Biochemist: What are the two sequences?

Structural biologist: The target is a nucleotidyltransferase domain-containing protein from Eubacteriales, possibly just one domain of it: MIDIPSIYQERLLAVYEHFKALDLGEYEVYLFGSYAKREIKSTSDIDLLILLERPLTPKEAKMLRMDLREDYEEKIHYTYEVDVKIYNKARFYELASKLSFESEITKYMLPLKEAVCGE

The starting design is a 92-residue minibinder: GEAAEEAERQRSIRKRQQLLALGEQSPDAAVRGIVEESKAEIRQLRALGESEEIRAAQKRARNKFFHQLLKALRQSGDKAMLKEARDIMLAN

Predicted starting complex, target first:
């Protein structure tokens, strides 16, 4: 578990248990944003990056993001938020090859499993 | 930045306004109940002030409303209103 206050560790554990077993085919999940930087405020959401092996249209990505957020936020009774970014993996790293939002994420993002289960 | 966050907040508020207007017209009591619960919850939060914590709670309340409304519309069987609601969600 990354070194953050215990209440935020409990949130990350819940997020990990939910997002590790999605029915999305082959995918990877990364933590980014204030949790990954350990700059957490009480109002911070949990920022997740999901990279899929299969391609997505912009409409599919938006619908999938909406559905994944709804499923999890209902489970936690809307006590905090998750923000989910979804990309095709190859497309994400193509965008990250230039100075961009995606390139900034890659500098400090963590595999979600490592953030929770690492030392 | 701050301007982008405010623009997103305004889009979310407009989205809620459109969905409230839509759900109020539903003949389904559960759908109308979700609309009334959202109105009461936001009114209550506004009465508490304008702090960062209150704005975050308002955002969570809007997201809860979006989810609950879509779920109630699916359960009502009103496919036309469900499609309209999802189009509103995707347009913003």
């Amino acid at each position: 578990m990354i070194d953050i206050p215990s209440i935020y560790q409990e949130r990350l554990l819940a997020v990990y248990e939910h997002f590790k077993a999605l029915d999305l085919g082959e995918y990877e999940v990364y933590l980014f944003g204030s949790y990954a930087k350990r700059e957490i405020k009480s109002t911070s959401d949990i920022d997740l990056l999901i990279l899929l092996e299969r391609p997505l249209t912009p409409k599919e990505a938006k619908m999938l993001r909406m559905d994944l957020r709804e499923d999890y936020e209902e489970k936690i009774h809307y006590t905090y938020e998750v923000d989910v970014k979804i990309y095709n993996k190859a497309r994400f790293y193509e965008l990250a090859s230039k100075l961009s939002f995606e390139s900034e994420i890659t500098k400090y993002m963590l595999p979600l499993k490592e953030a929770v289960c690492g030392e | 930045g701050e301007a982008a966050e405010e623009a997103e907040r305004q889009r979310s508020i407009r989205k809620r306004q459109q969905l409230l207007a839509l759900g109020e017209q539903s003949p389904d009591a559960a759908v109308r109940g979700i609309v009334e619960e959202s109105k009461a919850e936001i009114r209550q939060l506004r009465a508490l002030g304008e702090s960062e914590e209150i704005r975050a709670a308002q955002k969570r309340a809007r997201n809860k409303f979006f989810h609950q409304l879509l779920k109630a519309l699916r359960q009502s069987g009103d496919k036309a209103m469900l499609k309209e609601a999802r189009d509103i969600m995707l347009a913003n």

Biochemist: Where do they meet?

Structural biologist: The binder's third and fourth helices lie against a helical stretch of the target from Lys62 to Glu74, the segment from Tyr78 to Glu81, and a loop around Thr43. All structures and outcomes here are computed, not measured. Each mutant is compared with the incumbent, the best design so far.

Biochemist: Take valine in place of Glu52. In the binder's third helix, that glutamate pairs with target Lys41 and both hydrogen-bonds to and rests against Thr43.

Structural biologist: Predicted affinity is about the same, so the starting design stays. Valine keeps only the packing on Thr43, which suggests the polar contacts are dispensable.

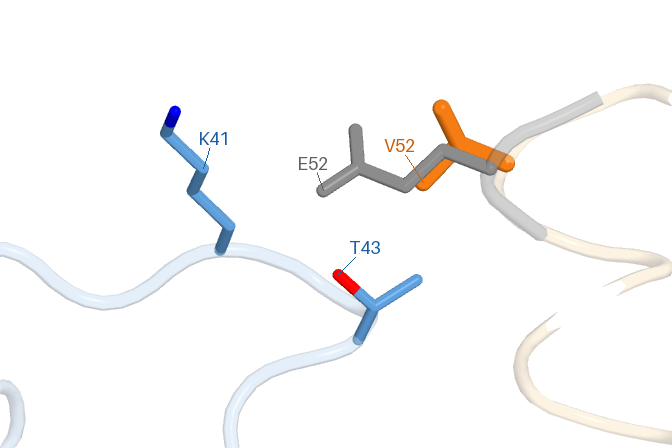
Valine in place of Glu52 near target Lys41 and Thr43, with the old side chain gray, the new one orange and target residues blue. Only one of the repeated predictions is pictured each time, with dashes for its possible hydrogen bonds; only those that persist from model to model count as bonds in the text.

Biochemist: What about threonine in place of Ala91, in the binder's tail, which grazes target Lys62?

Structural biologist: Again predicted affinity hardly moves. Threonine makes no lasting contact, so this position probably contributes little.

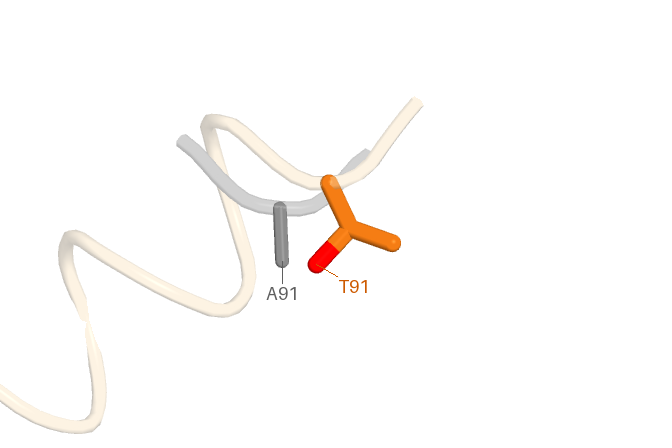
Threonine in place of Ala91, with no target residue close enough to draw.

Biochemist: And glutamine in place of His67? From the third helix, the histidine hydrogen-bonds to target Glu70 and Glu74 and lies against both, plus Tyr78.

Structural biologist: Predicted affinity is far lower, and the mutant has no reliable placement on the target. Glutamine can also donate hydrogen bonds, so the ring's shape may be what matters.

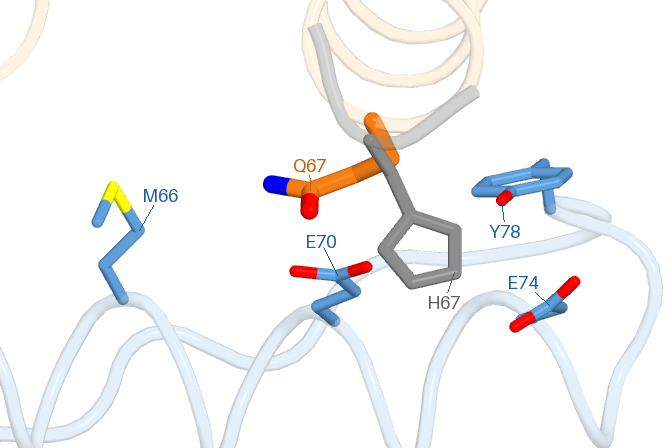
Glutamine in place of His67, with target Met66, Glu70, Glu74 and Tyr78.

Biochemist: Binder Arg60, on the same helix, hydrogen-bonds to the backbone of target Tyr78 and leans on Tyr80 and Glu81. What does aspartate in place of Arg60 do?

Structural biologist: It lowers predicted affinity sharply and leaves the docking uncertain. Aspartate is short, cannot donate that bond, and would presumably bring negative charge near Glu81.

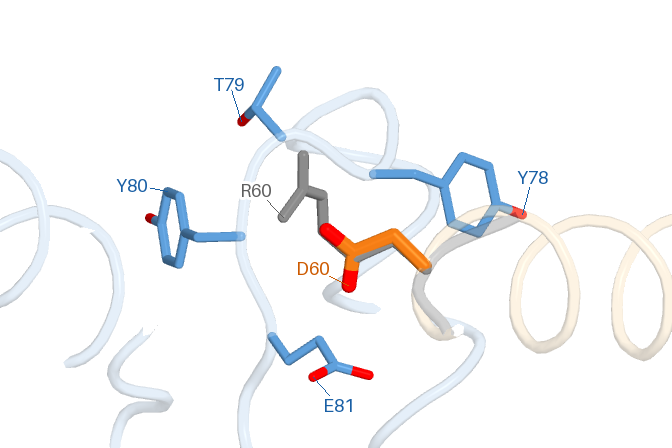
Aspartate in place of Arg60, laid onto the earlier design's pose, with target Tyr78, Thr79, Tyr80 and Glu81.

Biochemist: Then tryptophan in place of Arg60, facing those same target tyrosines?

Structural biologist: Far lower predicted affinity, with no trustworthy arrangement. Bulk apparently cannot replace arginine's flexible reach and charged tip.

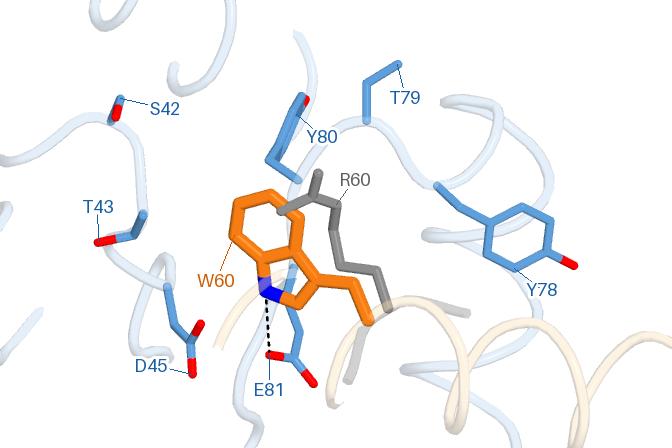
Tryptophan in place of Arg60, with target Ser42, Thr43, Asp45 and Tyr78 through Glu81.

Biochemist: How about leucine in place of Ala56, which sits against target Thr43 one turn earlier?

Structural biologist: Predicted affinity is lower, and the binder's position becomes doubtful. The gap may only fit a small side chain.

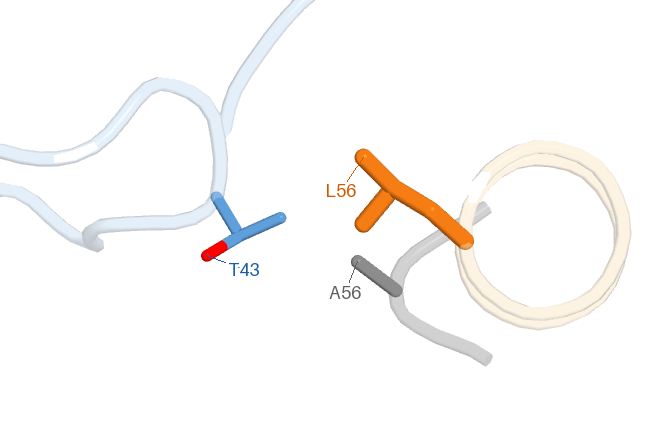
Leucine in place of Ala56, with target Thr43.

Biochemist: And tyrosine in place of Arg60, whose hydrogen bond goes to the target's Tyr78 backbone?

Structural biologist: Predicted affinity falls steeply, again without a dependable pose. An acid and two aromatics all fare badly, which points to arginine's combination of length, charge and hydrogen bonding. The starting design is still the incumbent.

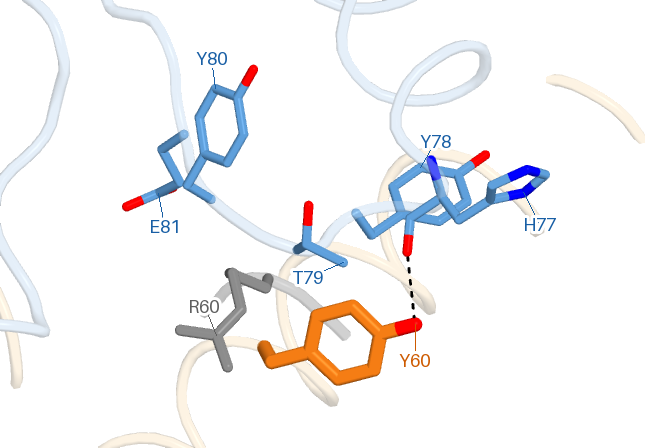
Tyrosine in place of Arg60, with target His77 through Glu81.

Biochemist: Consider arginine in place of Leu70, a third-helix residue that only brushes target Glu70.

Structural biologist: Predicted affinity is far higher, and this mutant becomes the incumbent. The arginine forms salt bridges with target Asp67 and Glu70 and lies along Met66. It probably satisfies an acidic patch that leucine cannot, outweighing a lost backbone hydrogen bond from binder Leu90 to target Lys62.

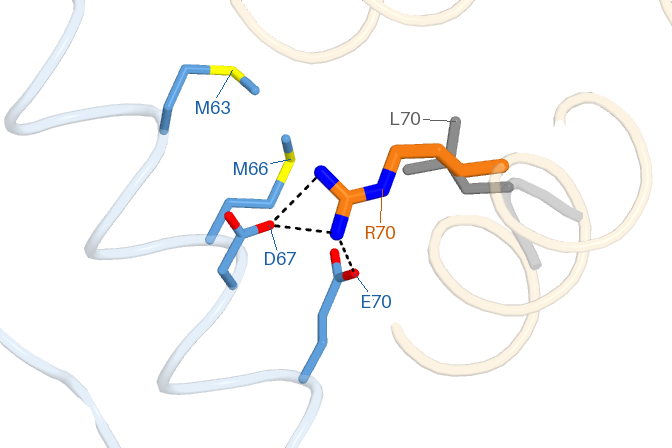
Arginine in place of Leu70, with target Met63, Met66, Asp67 and Glu70.

Biochemist: On that background, what about aspartate in place of Asn63? The asparagine, midway along the third helix, hydrogen-bonds to target Glu81.

Structural biologist: The change brings much lower predicted affinity. Aspartate pairs with target Arg69, but it loses the bond to Glu81 and sits near both that acid and Glu73. Repulsion likely outweighs the new pairing, as well as hydrogen bonds gained by binder His67 and Leu90.

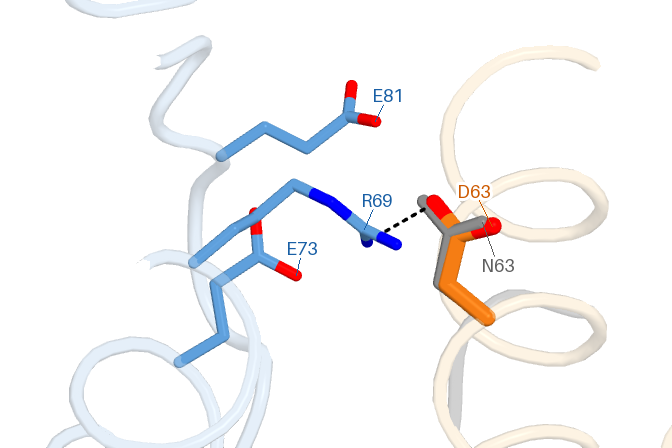
Aspartate in place of Asn63, with target Arg69, Glu73 and Glu81.

Biochemist: And the opposite charge, arginine in place of Asn63?

Structural biologist: Predicted affinity is essentially unchanged, so asparagine stays. Arginine bridges to target Glu73 and rests on Glu81 and Arg69. Being close to Arg69's positive charge may cancel the benefit.

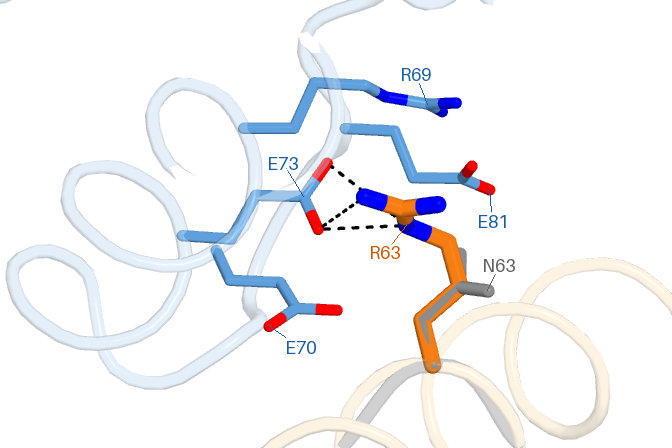
Arginine in place of Asn63, with target Arg69, Glu70, Glu73 and Glu81.

Biochemist: What of isoleucine in place of Asn63, at that same contact with target Glu81?

Structural biologist: Predicted affinity is far lower. Isoleucine only skims target Arg69, Glu73 and Glu81. This charged cluster seems to need a polar partner that can donate hydrogen bonds.

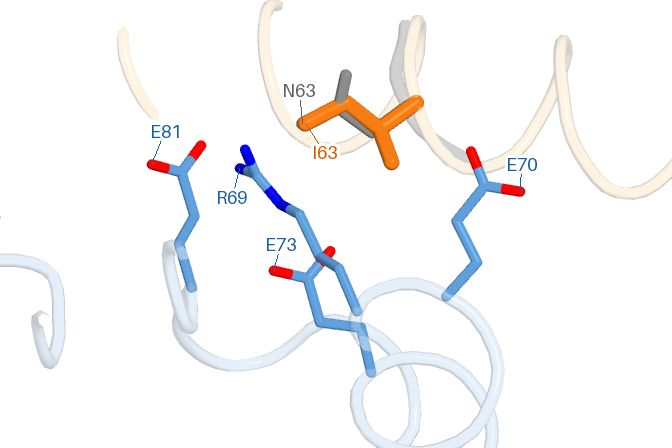
Isoleucine in place of Asn63, with target Arg69, Glu70, Glu73 and Glu81.

Biochemist: In the fourth helix, binder Arg86 has no consistent contact with the target. What happens with glutamate in place of Arg86?

Structural biologist: Predicted affinity is higher, and the new incumbent carries both Arg70 and Glu86. The glutamate just grazes target Met63, so the contacts don't explain the gain.

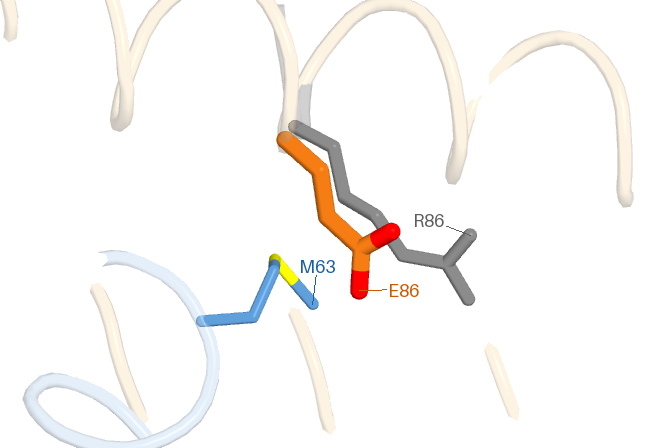
Glutamate in place of Arg86, with target Met63.

Biochemist: Then phenylalanine in place of Glu86, with its light touch on target Met63?

Structural biologist: That lowers predicted affinity. The ring settles on target Met66, while binder Leu90 loses its packing on Met63. It may disturb an existing fit, or simply remove whatever glutamate contributes.

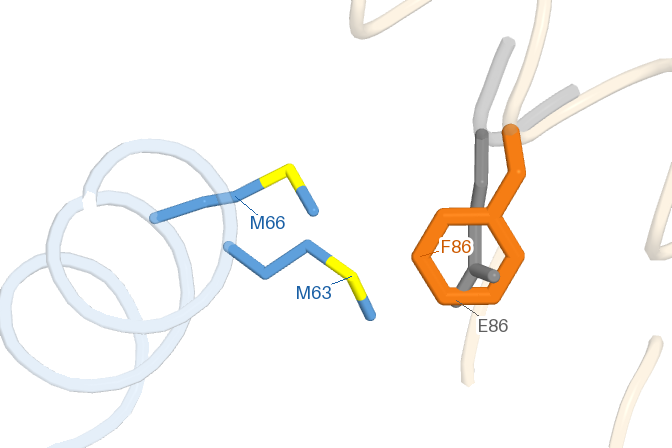
Phenylalanine in place of Glu86, with target Met63 and Met66.

Biochemist: Back on the third helix, take arginine in place of Lys64, which lies against target Tyr78.

Structural biologist: Predicted affinity is lower. Arginine still meets Tyr78, but binder Arg60 loses contact with target Thr79, and binder His67 loses its hydrogen bond to Glu70 and its packing on Glu74. The broader tip may nudge its neighbors.

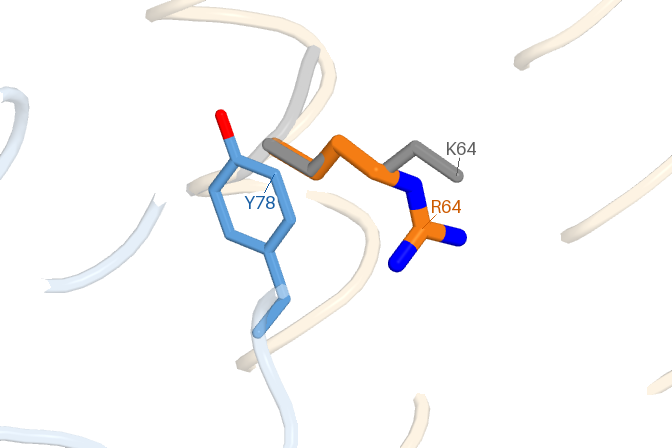
Arginine in place of Lys64, with target Tyr78.

Biochemist: How does serine in place of Asn63, the partner of target Glu81, fare?

Structural biologist: Predicted affinity holds level, and the incumbent stays. Serine keeps the hydrogen bond to Glu81, consistent with a donor sufficing here. Binder His67 gives up the same two contacts as in the previous mutant, but gains target Arg69 and Glu73, and binder Arg74 pairs with target Glu70. Those gains may compensate.

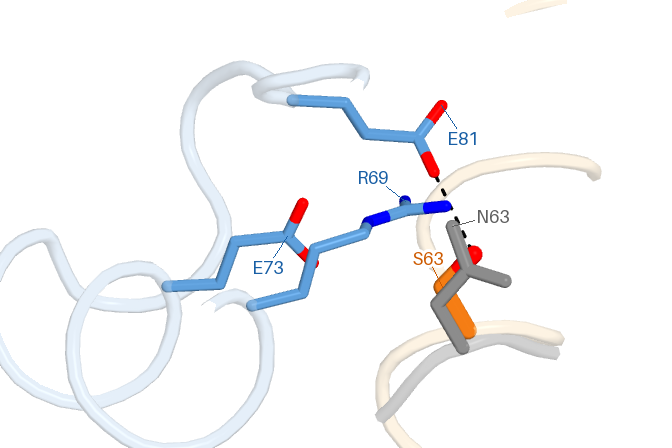
Serine in place of Asn63, with target Arg69, Glu73 and Glu81.

Biochemist: And proline in place of Lys71, which forms a salt bridge from the third helix to target Glu74?

Structural biologist: Predicted affinity drops heavily. Proline touches target Glu70, but the bridge is gone, and binder His67 again loses those contacts with Glu70 and Glu74. Proline also tends to distort helices, so I can't separate lost charge from backbone strain.

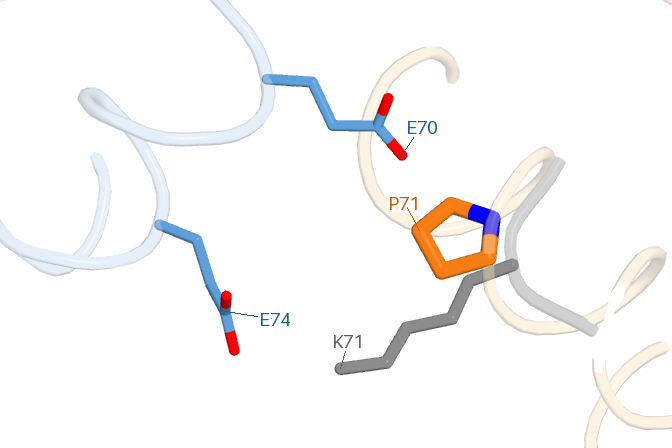
Proline in place of Lys71, with target Glu70 and Glu74.

Biochemist: What about tyrosine in place of Leu90? At the end of the fourth helix, leucine nestles against target Lys62, Met63 and Met66.

Structural biologist: Far lower predicted affinity. Tyrosine keeps both methionines but loses Lys62, and binder His67 no longer rests on target Glu74. The patch probably suits a compact aliphatic group better than a long, rigid ring.

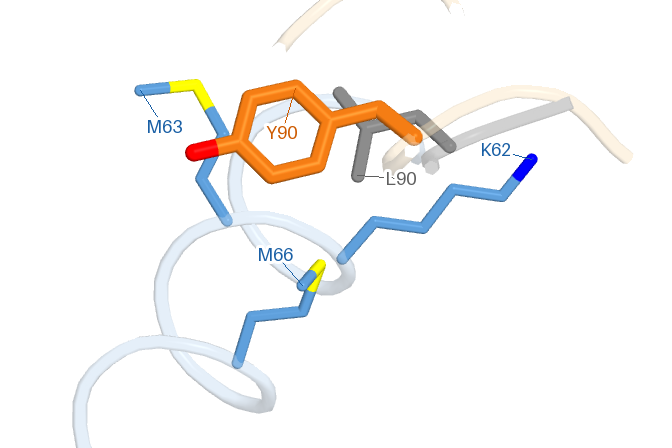
Tyrosine in place of Leu90, with target Lys62, Met63 and Met66.

Biochemist: Binder Lys59, in the third helix, lies against target Glu81 and forms a salt bridge with it. What does histidine in place of Lys59 do?

Structural biologist: Predicted affinity is much the same, so lysine stays. Histidine packs against Glu81 and hydrogen-bonds to it, suggesting a full positive charge is optional.

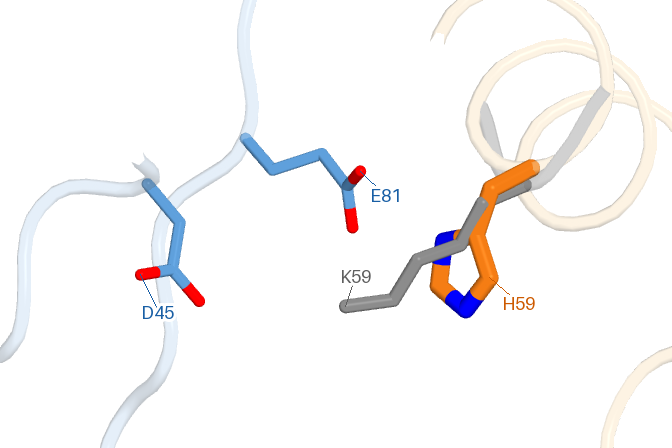
Histidine in place of Lys59, with target Asp45 and Glu81.

Biochemist: And isoleucine in place of Glu52, which in the incumbent hydrogen-bonds to and rests on target Thr43?

Structural biologist: Predicted affinity shows no real difference. Like valine, isoleucine keeps just the packing, which seems sufficient.

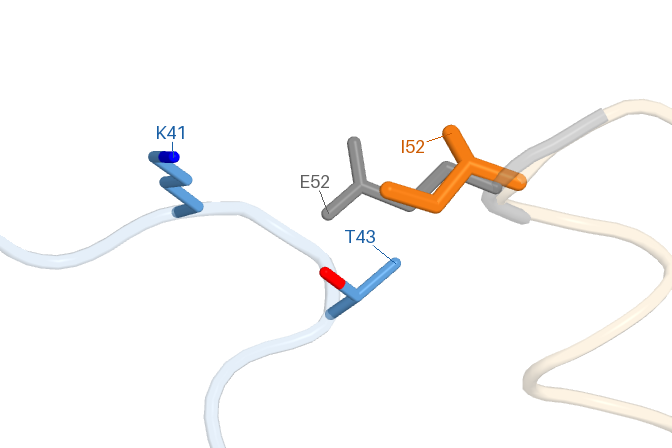
Isoleucine in place of Glu52, with target Lys41 and Thr43.

Biochemist: Which design comes out best?

Structural biologist: The one with arginine in place of Leu70 and glutamate in place of Arg86. Its predicted affinity is far higher than the starting design's, and its interface is modelled with confidence: GEAAEEAERQRSIRKRQQLLALGEQSPDAAVRGIVEESKAEIRQLRALGESEEIRAAQKRARNKFFHQLRKALRQSGDKAMLKEAEDIMLAN

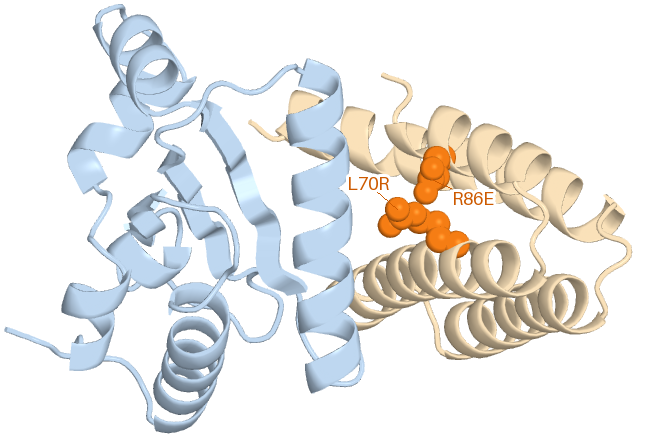
The final complex, target pale blue and binder pale orange, with the side chains that differ from the start as orange spheres.

Biochemist: So what does this target want from a binder?

Structural biologist: The predictions favor a helix presenting positive charges and hydrogen-bond donors to the target's acids. Binder Arg70 pairs with Asp67 and Glu70, binder His67 bonds to Glu70 and Glu74, and binder Lys71 pairs with Glu74. Binder Arg60 reaches the target's Tyr78 backbone, while binder Lys64 lies against that tyrosine. Facing target Glu81, binder position 63 accepts asparagine, serine or arginine, and position 59 lysine or histidine.

They also favor a small residue at binder position 56, leucine at 90 against the target's methionines and, for unclear reasons, glutamate at 86. Positions 52 and 91 tolerate the changes tried. They disfavor aspartate at 60 or 63, isoleucine at 63, aromatics at 60, 86 or 90, proline at 71, and even the modest changes to arginine at 64 and glutamine at 67.